# Fitting a minibinder to S100-A10

The binder covers a mostly helical surface of protein S100-A10, where methionines, phenylalanines and aliphatic side chains lie among small residues and a scattering of polar and charged groups.

Target sequence: MPSQMEHAMETMMFTFHKFAGDKGFLTKDDLRVLMEKEFPGFLENQKDPLALDKIMKDLDQCRDGKVGFQSFFSLIAGLTIACNDYFVVHMKQKGKK

The starting design, a 92-residue minibinder: SLSPALILTLIGAGQTRLYQKLRKKGYGKEEIRKILRDFVDKKLDEYLPPDASPETKERYRKKLDKILEIIEKFMDEFGMSLEEVFREYMSN

Predicted complex (target, then binder):
């Protein structure tokens, strides 16, 4: 049986391919759908109507409108720390240890 | 200006991509850390207000270092690119 980390890697790879489809990359529209399904509320919570555009601009280093898996993984890394900070702050305000 | 969560997302993504690139090119750990520090400092100056305190910059830097430590351990543990790991994992 794969370890928890191996399962997490599999999940990230399957998620990427689920939204990228046969073409093997994410467009901006694909990224929007992915983030709405997998990170619900994140974009809305930034109170920035250009949040996705800014994320896409950062990921699209080749300026071809395509987000490959390595760029997707870098986004997940960034989102992980951003979400972790929200959880830690929220837990302290609720009085949790 | 950008929200704290968006700043962390953008810089975190950028430093991770840069780490992967430098590692693939064979840079040593100390070289990579120096280059990433400069990258993070440049991005913080770009995204934060001009009057942001050094303490504020350091708080962001600490958070970004945490995720980089995780990425380093992940890459060291598997010893190959994420694409190669995915290919081998899916083969089984």
């Amino acid at each position: 049986m794969p370890s928890q980390m191996e399962h997490a890697m599999e999940t990230m790879m399957f998620t990427f391919h689920k939204f990228a489809g046969d073409k093997g990359f994410l467009t901006k529209d694909d990224l929007r759908v992915l983030m709405e399904k997998e990170f619900p509320g994140f974009l809305e919570n930034q109170k920035d109507p250009l949040a996705l555009d800014k994320i896409m601009k950062d990921l699209d280093q080749c300026r071809d409108g395509k987000v490959g898996f390595q760029s997707f993984f870098s986004l997940i890394a960034g989102l992980t720390i951003a979400c972790n900070d929200y959880f830690v702050v929220h837990m302290k305000q609720k009085g949790k240890k | 200006s950008l929200s704290p969560a968006l700043i962390l997302t953008l810089i975190g993504a950028g430093q991770t991509r840069l780490y992967q690139k430098l590692r693939k090119k064979g840079y040593g750990k100390e070289e990579i850390r120096k280059i990433l520090r400069d990258f993070v400092d440049k991005k913080l100056d770009e995204y934060l207000p001009p009057d942001a305190s050094p303490e504020t910059k350091e708080r962001y830097r600490k958070k970004l270092d945490k995720i980089l430590e995780i990425i380093e351990k992940f890459m060291d543990e598997f010893g190959m690119s994420l694409e190669e790991v995915f290919r081998e994992y899916m083969s089984n």

All structures and binding outcomes here are predicted, not measured. Each mutant is made by editing the current lead, initially the starting design, and is compared with it.

## 1. Lys63Leu

Is Lys63Leu favourable or unfavourable for binding?

Unfavourable, the prediction says. In the binder's third helix, Lys63 forms a salt bridge with target Asp85. Leucine cannot pair with that charge, which may explain why the mutant has no reliable docked position.

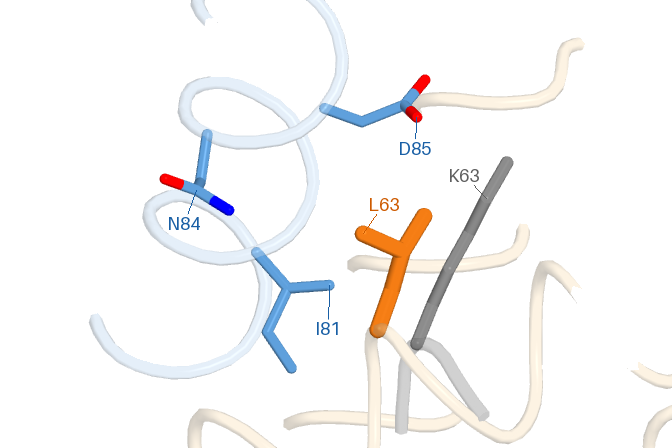
Lys63Leu near target Ile81, Asn84 and Asp85, with the old side chain gray, the new one orange and target residues blue. Here and below, any dashes link polar atoms that lie close in one sampled model; only those that persist from model to model count as bonds in the text.

## 2. Leu2Met + Ala13Leu

Is Leu2Met + Ala13Leu a poorer binder than the current lead?

Yes, it is predicted to be poorer, and its placement is uncertain. Binder Leu2, in a loop, rests against target Lys54, while the first helix's Ala13 meets target Ser74. Leucine may crowd that serine, though neither edit is tested alone.

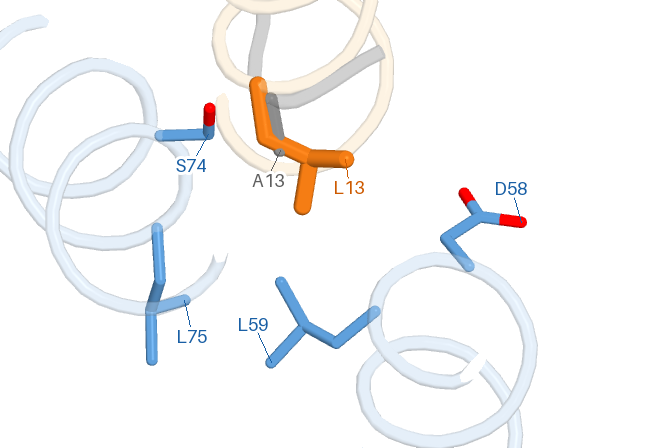
Ala13Leu beside target Asp58, Leu59, Ser74 and Leu75.

## 3. Phe78Tyr

How is binding affected by Phe78Tyr?

Negatively, as modelled. Binder Phe78, in the third helix, only grazes target Glu6. The mutant cannot be placed with confidence, and so faint a contact does not explain why one added hydroxyl matters.

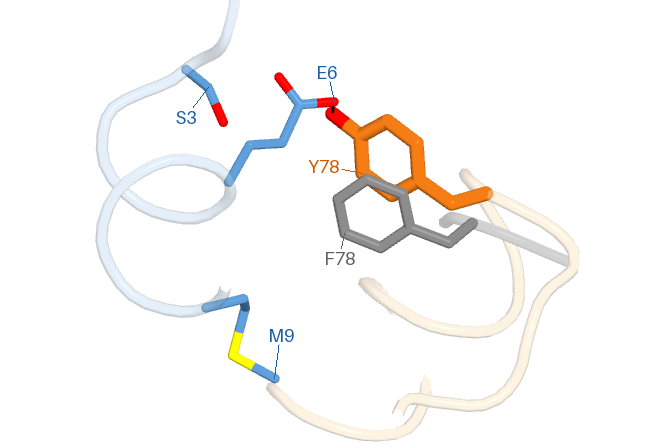
Phe78Tyr with target Ser3, Glu6 and Met9.

## 4. Thr16Ile + Phe78Glu

Does Thr16Ile + Phe78Glu strengthen binding?

No, predicted binding weakens, with no clear docking. Binder Thr16 fits against target Phe73, Ser74 and Ala77. Isoleucine could be too bulky there, or the new glutamate could repel target Glu6.

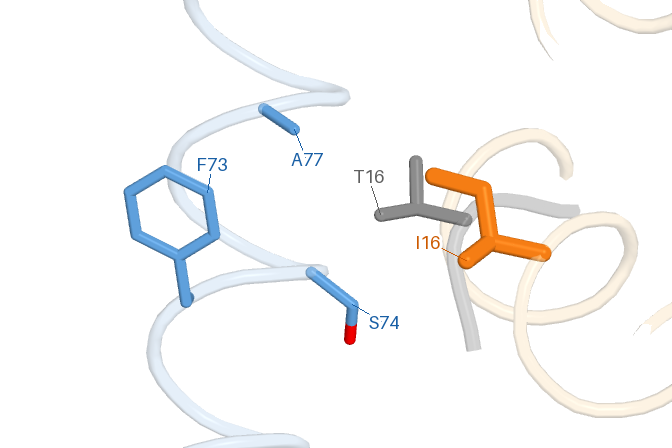
Thr16Ile facing target Phe73, Ser74 and Ala77.

## 5. Ala13Lys

Is Ala13Lys a favourable or an unfavourable edit?

It is computed to be unfavourable, and yields no dependable complex. Binder Ala13 presents just a methyl group to target Ser74. As with leucine earlier, the larger side chain probably lacks room.

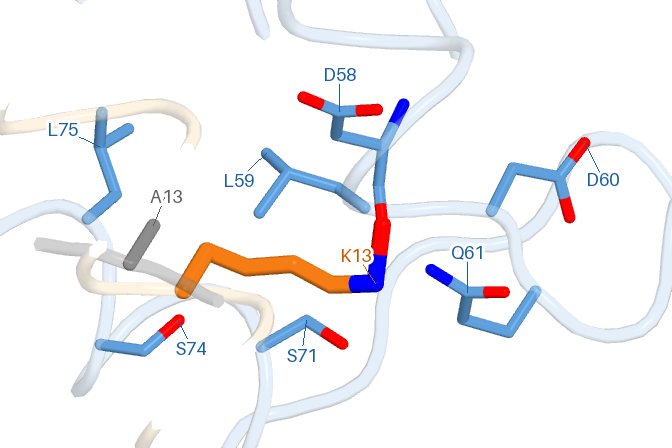
Ala13Lys among target Asp58, Gln61, Ser71 and Ser74.

## 6. Leu2Met + Leu10Glu

Does Leu2Met + Leu10Glu bind more poorly than the current lead?

Yes, poorer binding is expected, and the docking is unresolved. Binder Leu10 lies against target Ile55 and Asp58, so glutamate would bring like charges together and give up hydrophobic contact. Leu2Met may also contribute.

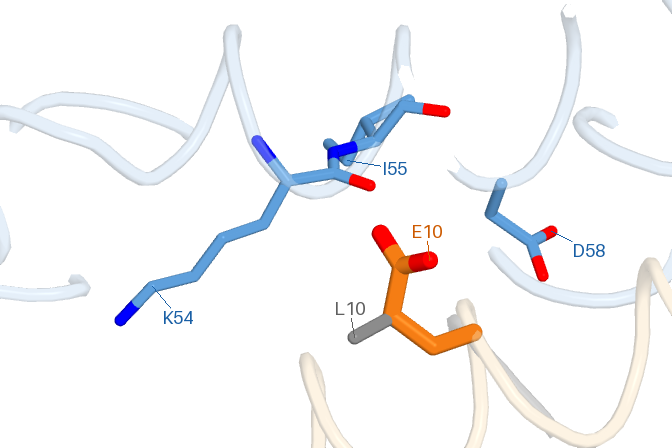
Leu10Glu, laid onto the earlier design's pose, with target Lys54, Ile55 and Asp58.

## 7. Ala5Leu + Val85Leu

How does binding respond to Ala5Leu + Val85Leu?

Negatively, in the prediction, which finds no convincing arrangement. Binder Ala5 touches target Phe42, and Val85, in the binder's fourth helix, touches target Met9. Both edits keep the hydrophobic character, so excess bulk at either site is a plausible cause.

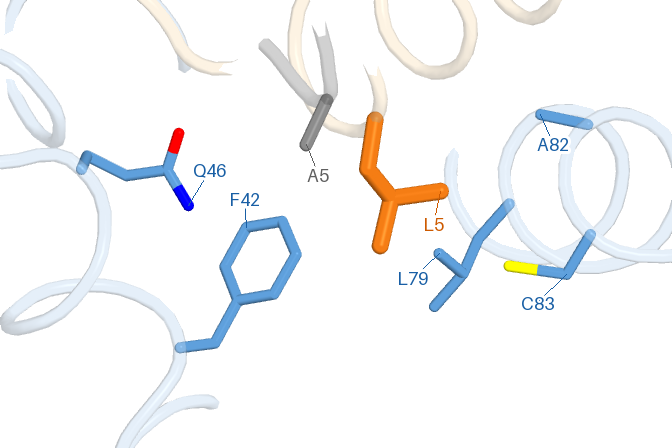
Ala5Leu near target Phe42, Gln46, Leu79 and Ala82.

## 8. Ala5Asn + Leu82Phe

Does Ala5Asn + Leu82Phe tighten binding?

No, modelled binding is weaker and the pose doubtful. Asparagine would put a polar amide against target Phe42. Binder Leu82 already contacts target Phe73, where a rigid ring may fit less well. Either edit could be responsible.

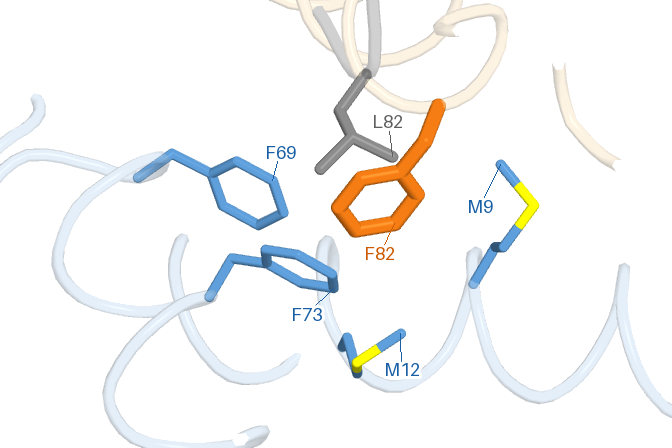
Leu82Phe with target Met9, Met12, Phe69 and Phe73.

## 9. Leu2Pro + Phe78Glu

Is Leu2Pro + Phe78Glu favourable or unfavourable?

Unfavourable by prediction, with no trustworthy new contacts to inspect. Proline would stiffen the binder's loop and might lose leucine's contact with target Lys54. Glutamate again risks repelling target Glu6, but is not isolated here either.

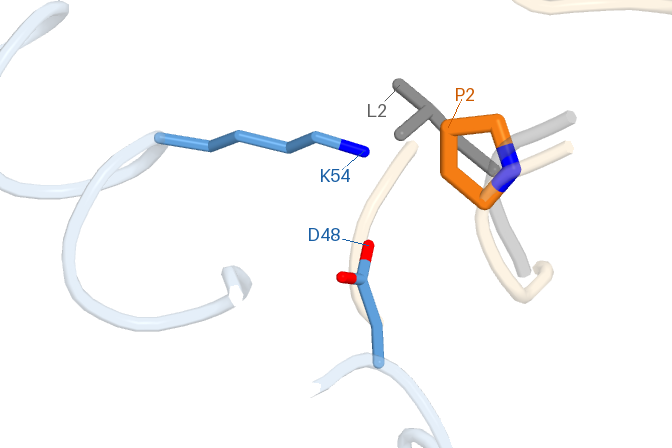
Leu2Pro beside target Asp48 and Lys54.

## 10. Leu6Val

Is Leu6Val a poorer binder than the current lead?

Yes, it is computed to be poorer and has no settled pose. Binder Leu6 reaches from the first helix to target Ala51 and Ile55. Valine is shorter and branches nearer the backbone, so it probably fits this patch less well.

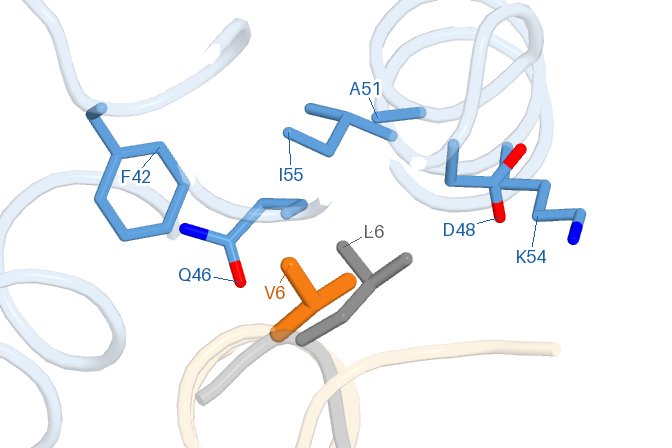
Leu6Val, laid onto the earlier design's pose, with target Ala51, Lys54 and Ile55.

## 11. Ala13Asn + Thr16Leu

How is binding affected by Ala13Asn + Thr16Leu?

The predicted effect is negative, and the binder's position is unclear. Both original residues touch target Ser74, and both replacements are larger. Crowding would fit this and the earlier edits at these positions, although the two effects cannot be separated.

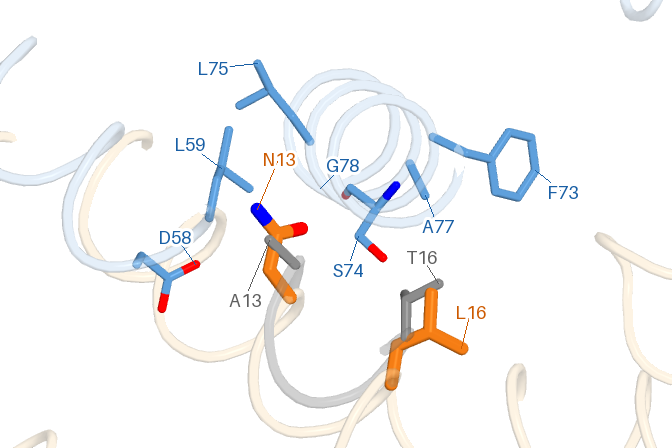
Ala13Asn + Thr16Leu facing target Phe73, Ser74, Leu75 and Ala77.

## 12. Arg17Leu + Lys63Asn

Does Arg17Leu + Lys63Asn strengthen binding?

No, binding is expected to weaken, and no reliable complex emerges. Binder Arg17 forms a salt bridge with target Asp58 and hydrogen bonds to that residue's backbone and to target Ser74. Leucine can do none of this, and Lys63Asn removes the charge paired with target Asp85. Either loss could matter.

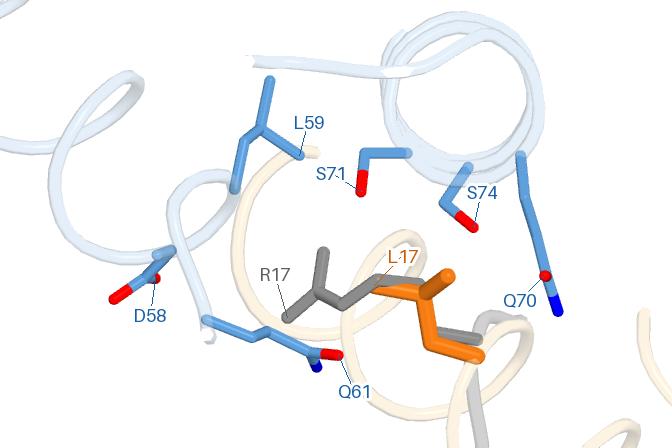
Arg17Leu among target Asp58, Gln61, Ser71 and Ser74.

## 13. Leu6Tyr

Is Leu6Tyr favourable or unfavourable for binding?

Unfavourable as modelled, with uncertain docking. Tyrosine offers a large, polar-tipped ring to target Ala51 and Ile55. Together with the valine result, this suggests that the patch suits leucine's size and shape.

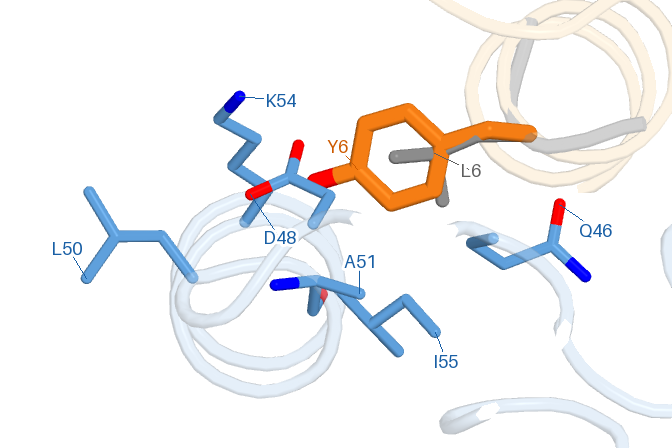
Leu6Tyr, laid onto the earlier design's pose, with target Gln46, Ala51 and Ile55.

## 14. Phe86Gln

Is Phe86Gln a poorer binder than the current lead?

No, it is predicted to be better, and becomes the current lead. In the binder's fourth helix, Phe86 leans on target Met13, whereas glutamine meets target Phe69. Binder Ile71 gains contact with target Ala77, and binder Phe74 with target Phe73, while binder Arg17 loses its packing against target Ser74. Removing the ring may let the third helix settle closer.

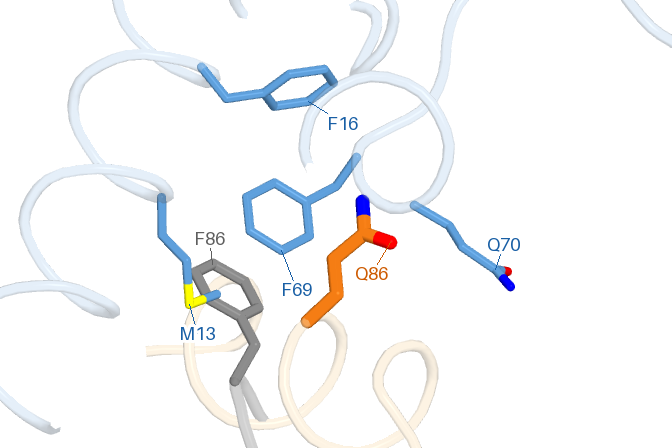
Phe86Gln, with the old binder laid onto the new pose, near target Met13, Phe16, Phe69 and Gln70.

## 15. Leu10Val

What does Leu10Val do to binding?

Predicted binding falls sharply, and the mutant has no dependable pose. Valine probably cannot reach target Ile55 and Asp58 as binder Leu10 does, so hydrophobicity alone seems insufficient here.

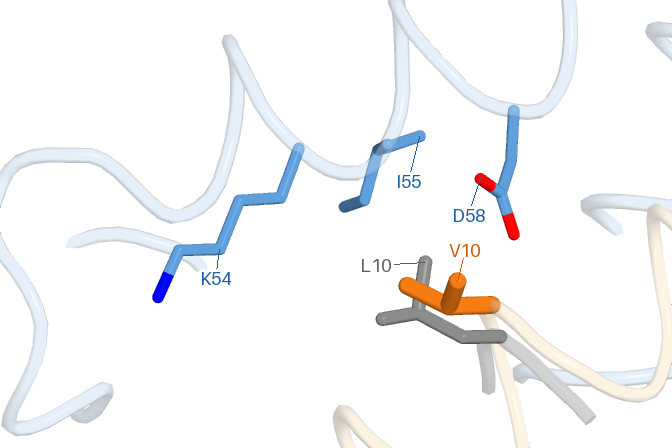
Leu10Val beside target Lys54, Ile55 and Asp58.

## 16. Gln20Met + Ser91Asp

Does Gln20Met + Ser91Asp strengthen binding?

Yes, predicted binding is far stronger, and both edits join the current lead. Binder Gln20 hydrogen bonds to target Gln70; methionine instead lies against target Phe73. Binder position 91, in a loop, has no lasting target contact before or after. Covering the aromatic ring is the likelier explanation, but neither edit is isolated.

Binder Arg17 also regains its packing against target Ser74. The improvement comes despite binder Lys63 losing its salt bridge and binder Glu77 approaching the like charge of target Glu6.

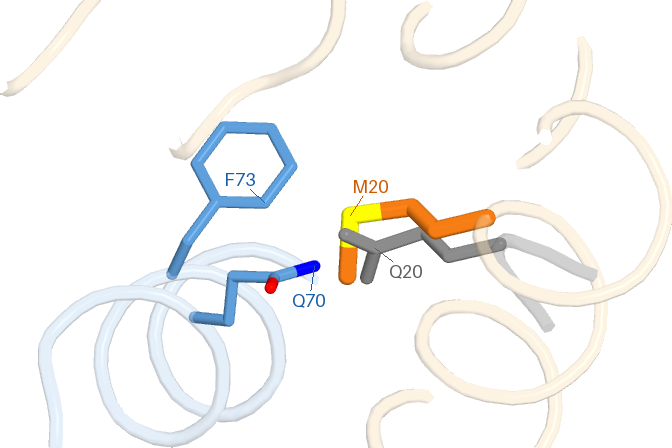
Gln20Met with target Gln70 and Phe73.

## 17. Thr9Val

Is Thr9Val favourable or unfavourable?

Neither; the prediction looks neutral, so the edit is not kept. Binder Thr9 contacts target Gly78 and Leu79, whereas valine contacts target Phe42, Ile55 and Leu79. Binder Met90 also reaches target Phe16. The similarly shaped valine may simply trade one adequate fit for another.

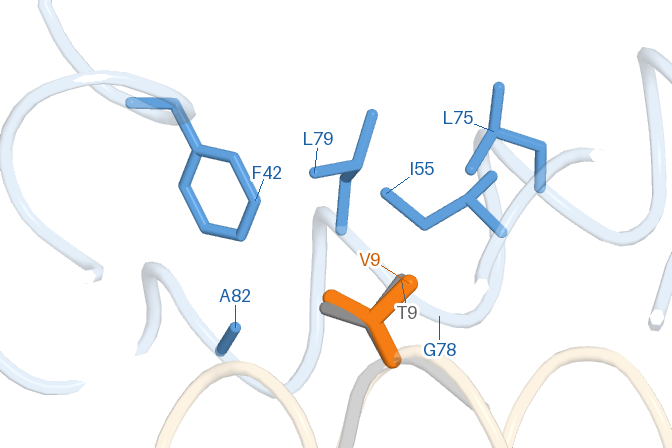
Thr9Val among target Phe42, Ile55, Gly78 and Leu79.

## 18. Ile67Leu

Does Ile67Leu make a poorer binder than the current lead?

No, a better one is predicted, and the edit is carried forward. This third-helix position keeps its contacts with target Ala77 and Ile81 but loses target Thr80. Binder Met90 now meets target Phe16 and Phe69, and binder Glu77 is no longer close to target Glu6. The altered branching may help the helices seat more comfortably.

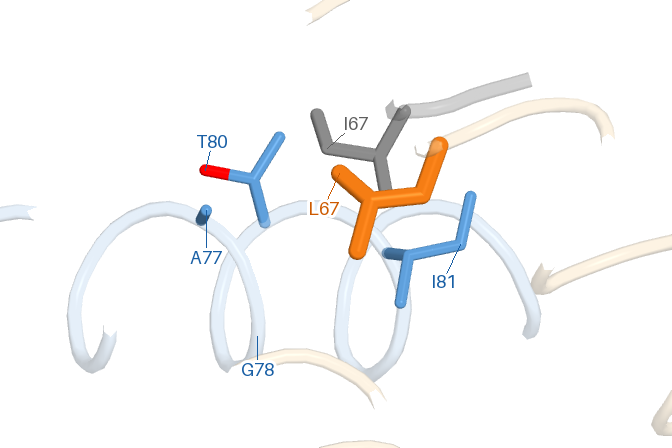
Ile67Leu beside target Ala77, Gly78, Thr80 and Ile81.

## 19. Thr9Val

With Ile67Leu in place, how is binding affected by Thr9Val?

Hardly at all, as computed, so threonine stays. Valine again exchanges target Gly78 for Phe42 and Ile55 while retaining Leu79. The hydroxyl seems to matter little.

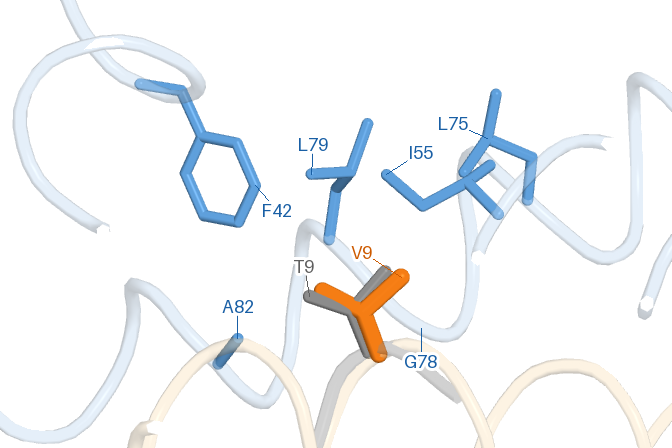
Thr9Val with target Phe42, Ile55, Gly78 and Leu79.

## What the target wants

The best design carries Gln20Met + Ile67Leu + Phe86Gln + Ser91Asp. It has a confidently modelled interface and is predicted to bind far better than the start.

Final sequence: SLSPALILTLIGAGQTRLYMKLRKKGYGKEEIRKILRDFVDKKLDEYLPPDASPETKERYRKKLDKLLEIIEKFMDEFGMSLEEVQREYMDN

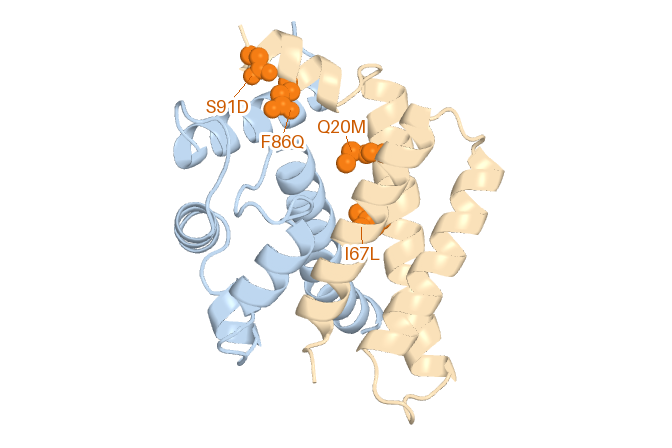
The final complex, with the target pale blue, the binder pale orange and side chains that differ from the start as orange spheres.

On the binder's first helix, the predictions favour leucines at 6 and 10 against target Ile55, a small alanine at 13 against target Ser74, and either threonine or valine at 9. Evidence from paired edits also supports Ala5, Thr16 and Arg17, and a hydrophobic methionine at 20 over target Phe73.

On the third and fourth helices, they favour leucine at 67 and phenylalanine at 78. Lysine is preferred at 63, whose salt bridge to target Asp85 reappears in the final model. Glutamine is preferred to phenylalanine at 86, although it ends without a steady contact, with binder Val85, Tyr89 and Met90 covering target Met13.

The predictions argue against enlarging the side chains facing target Ser74, shortening the leucines at 6 and 10, or removing the partners of the target's aspartates. More tentatively, they discourage placing new acidic side chains beside target Glu6 or Asp58.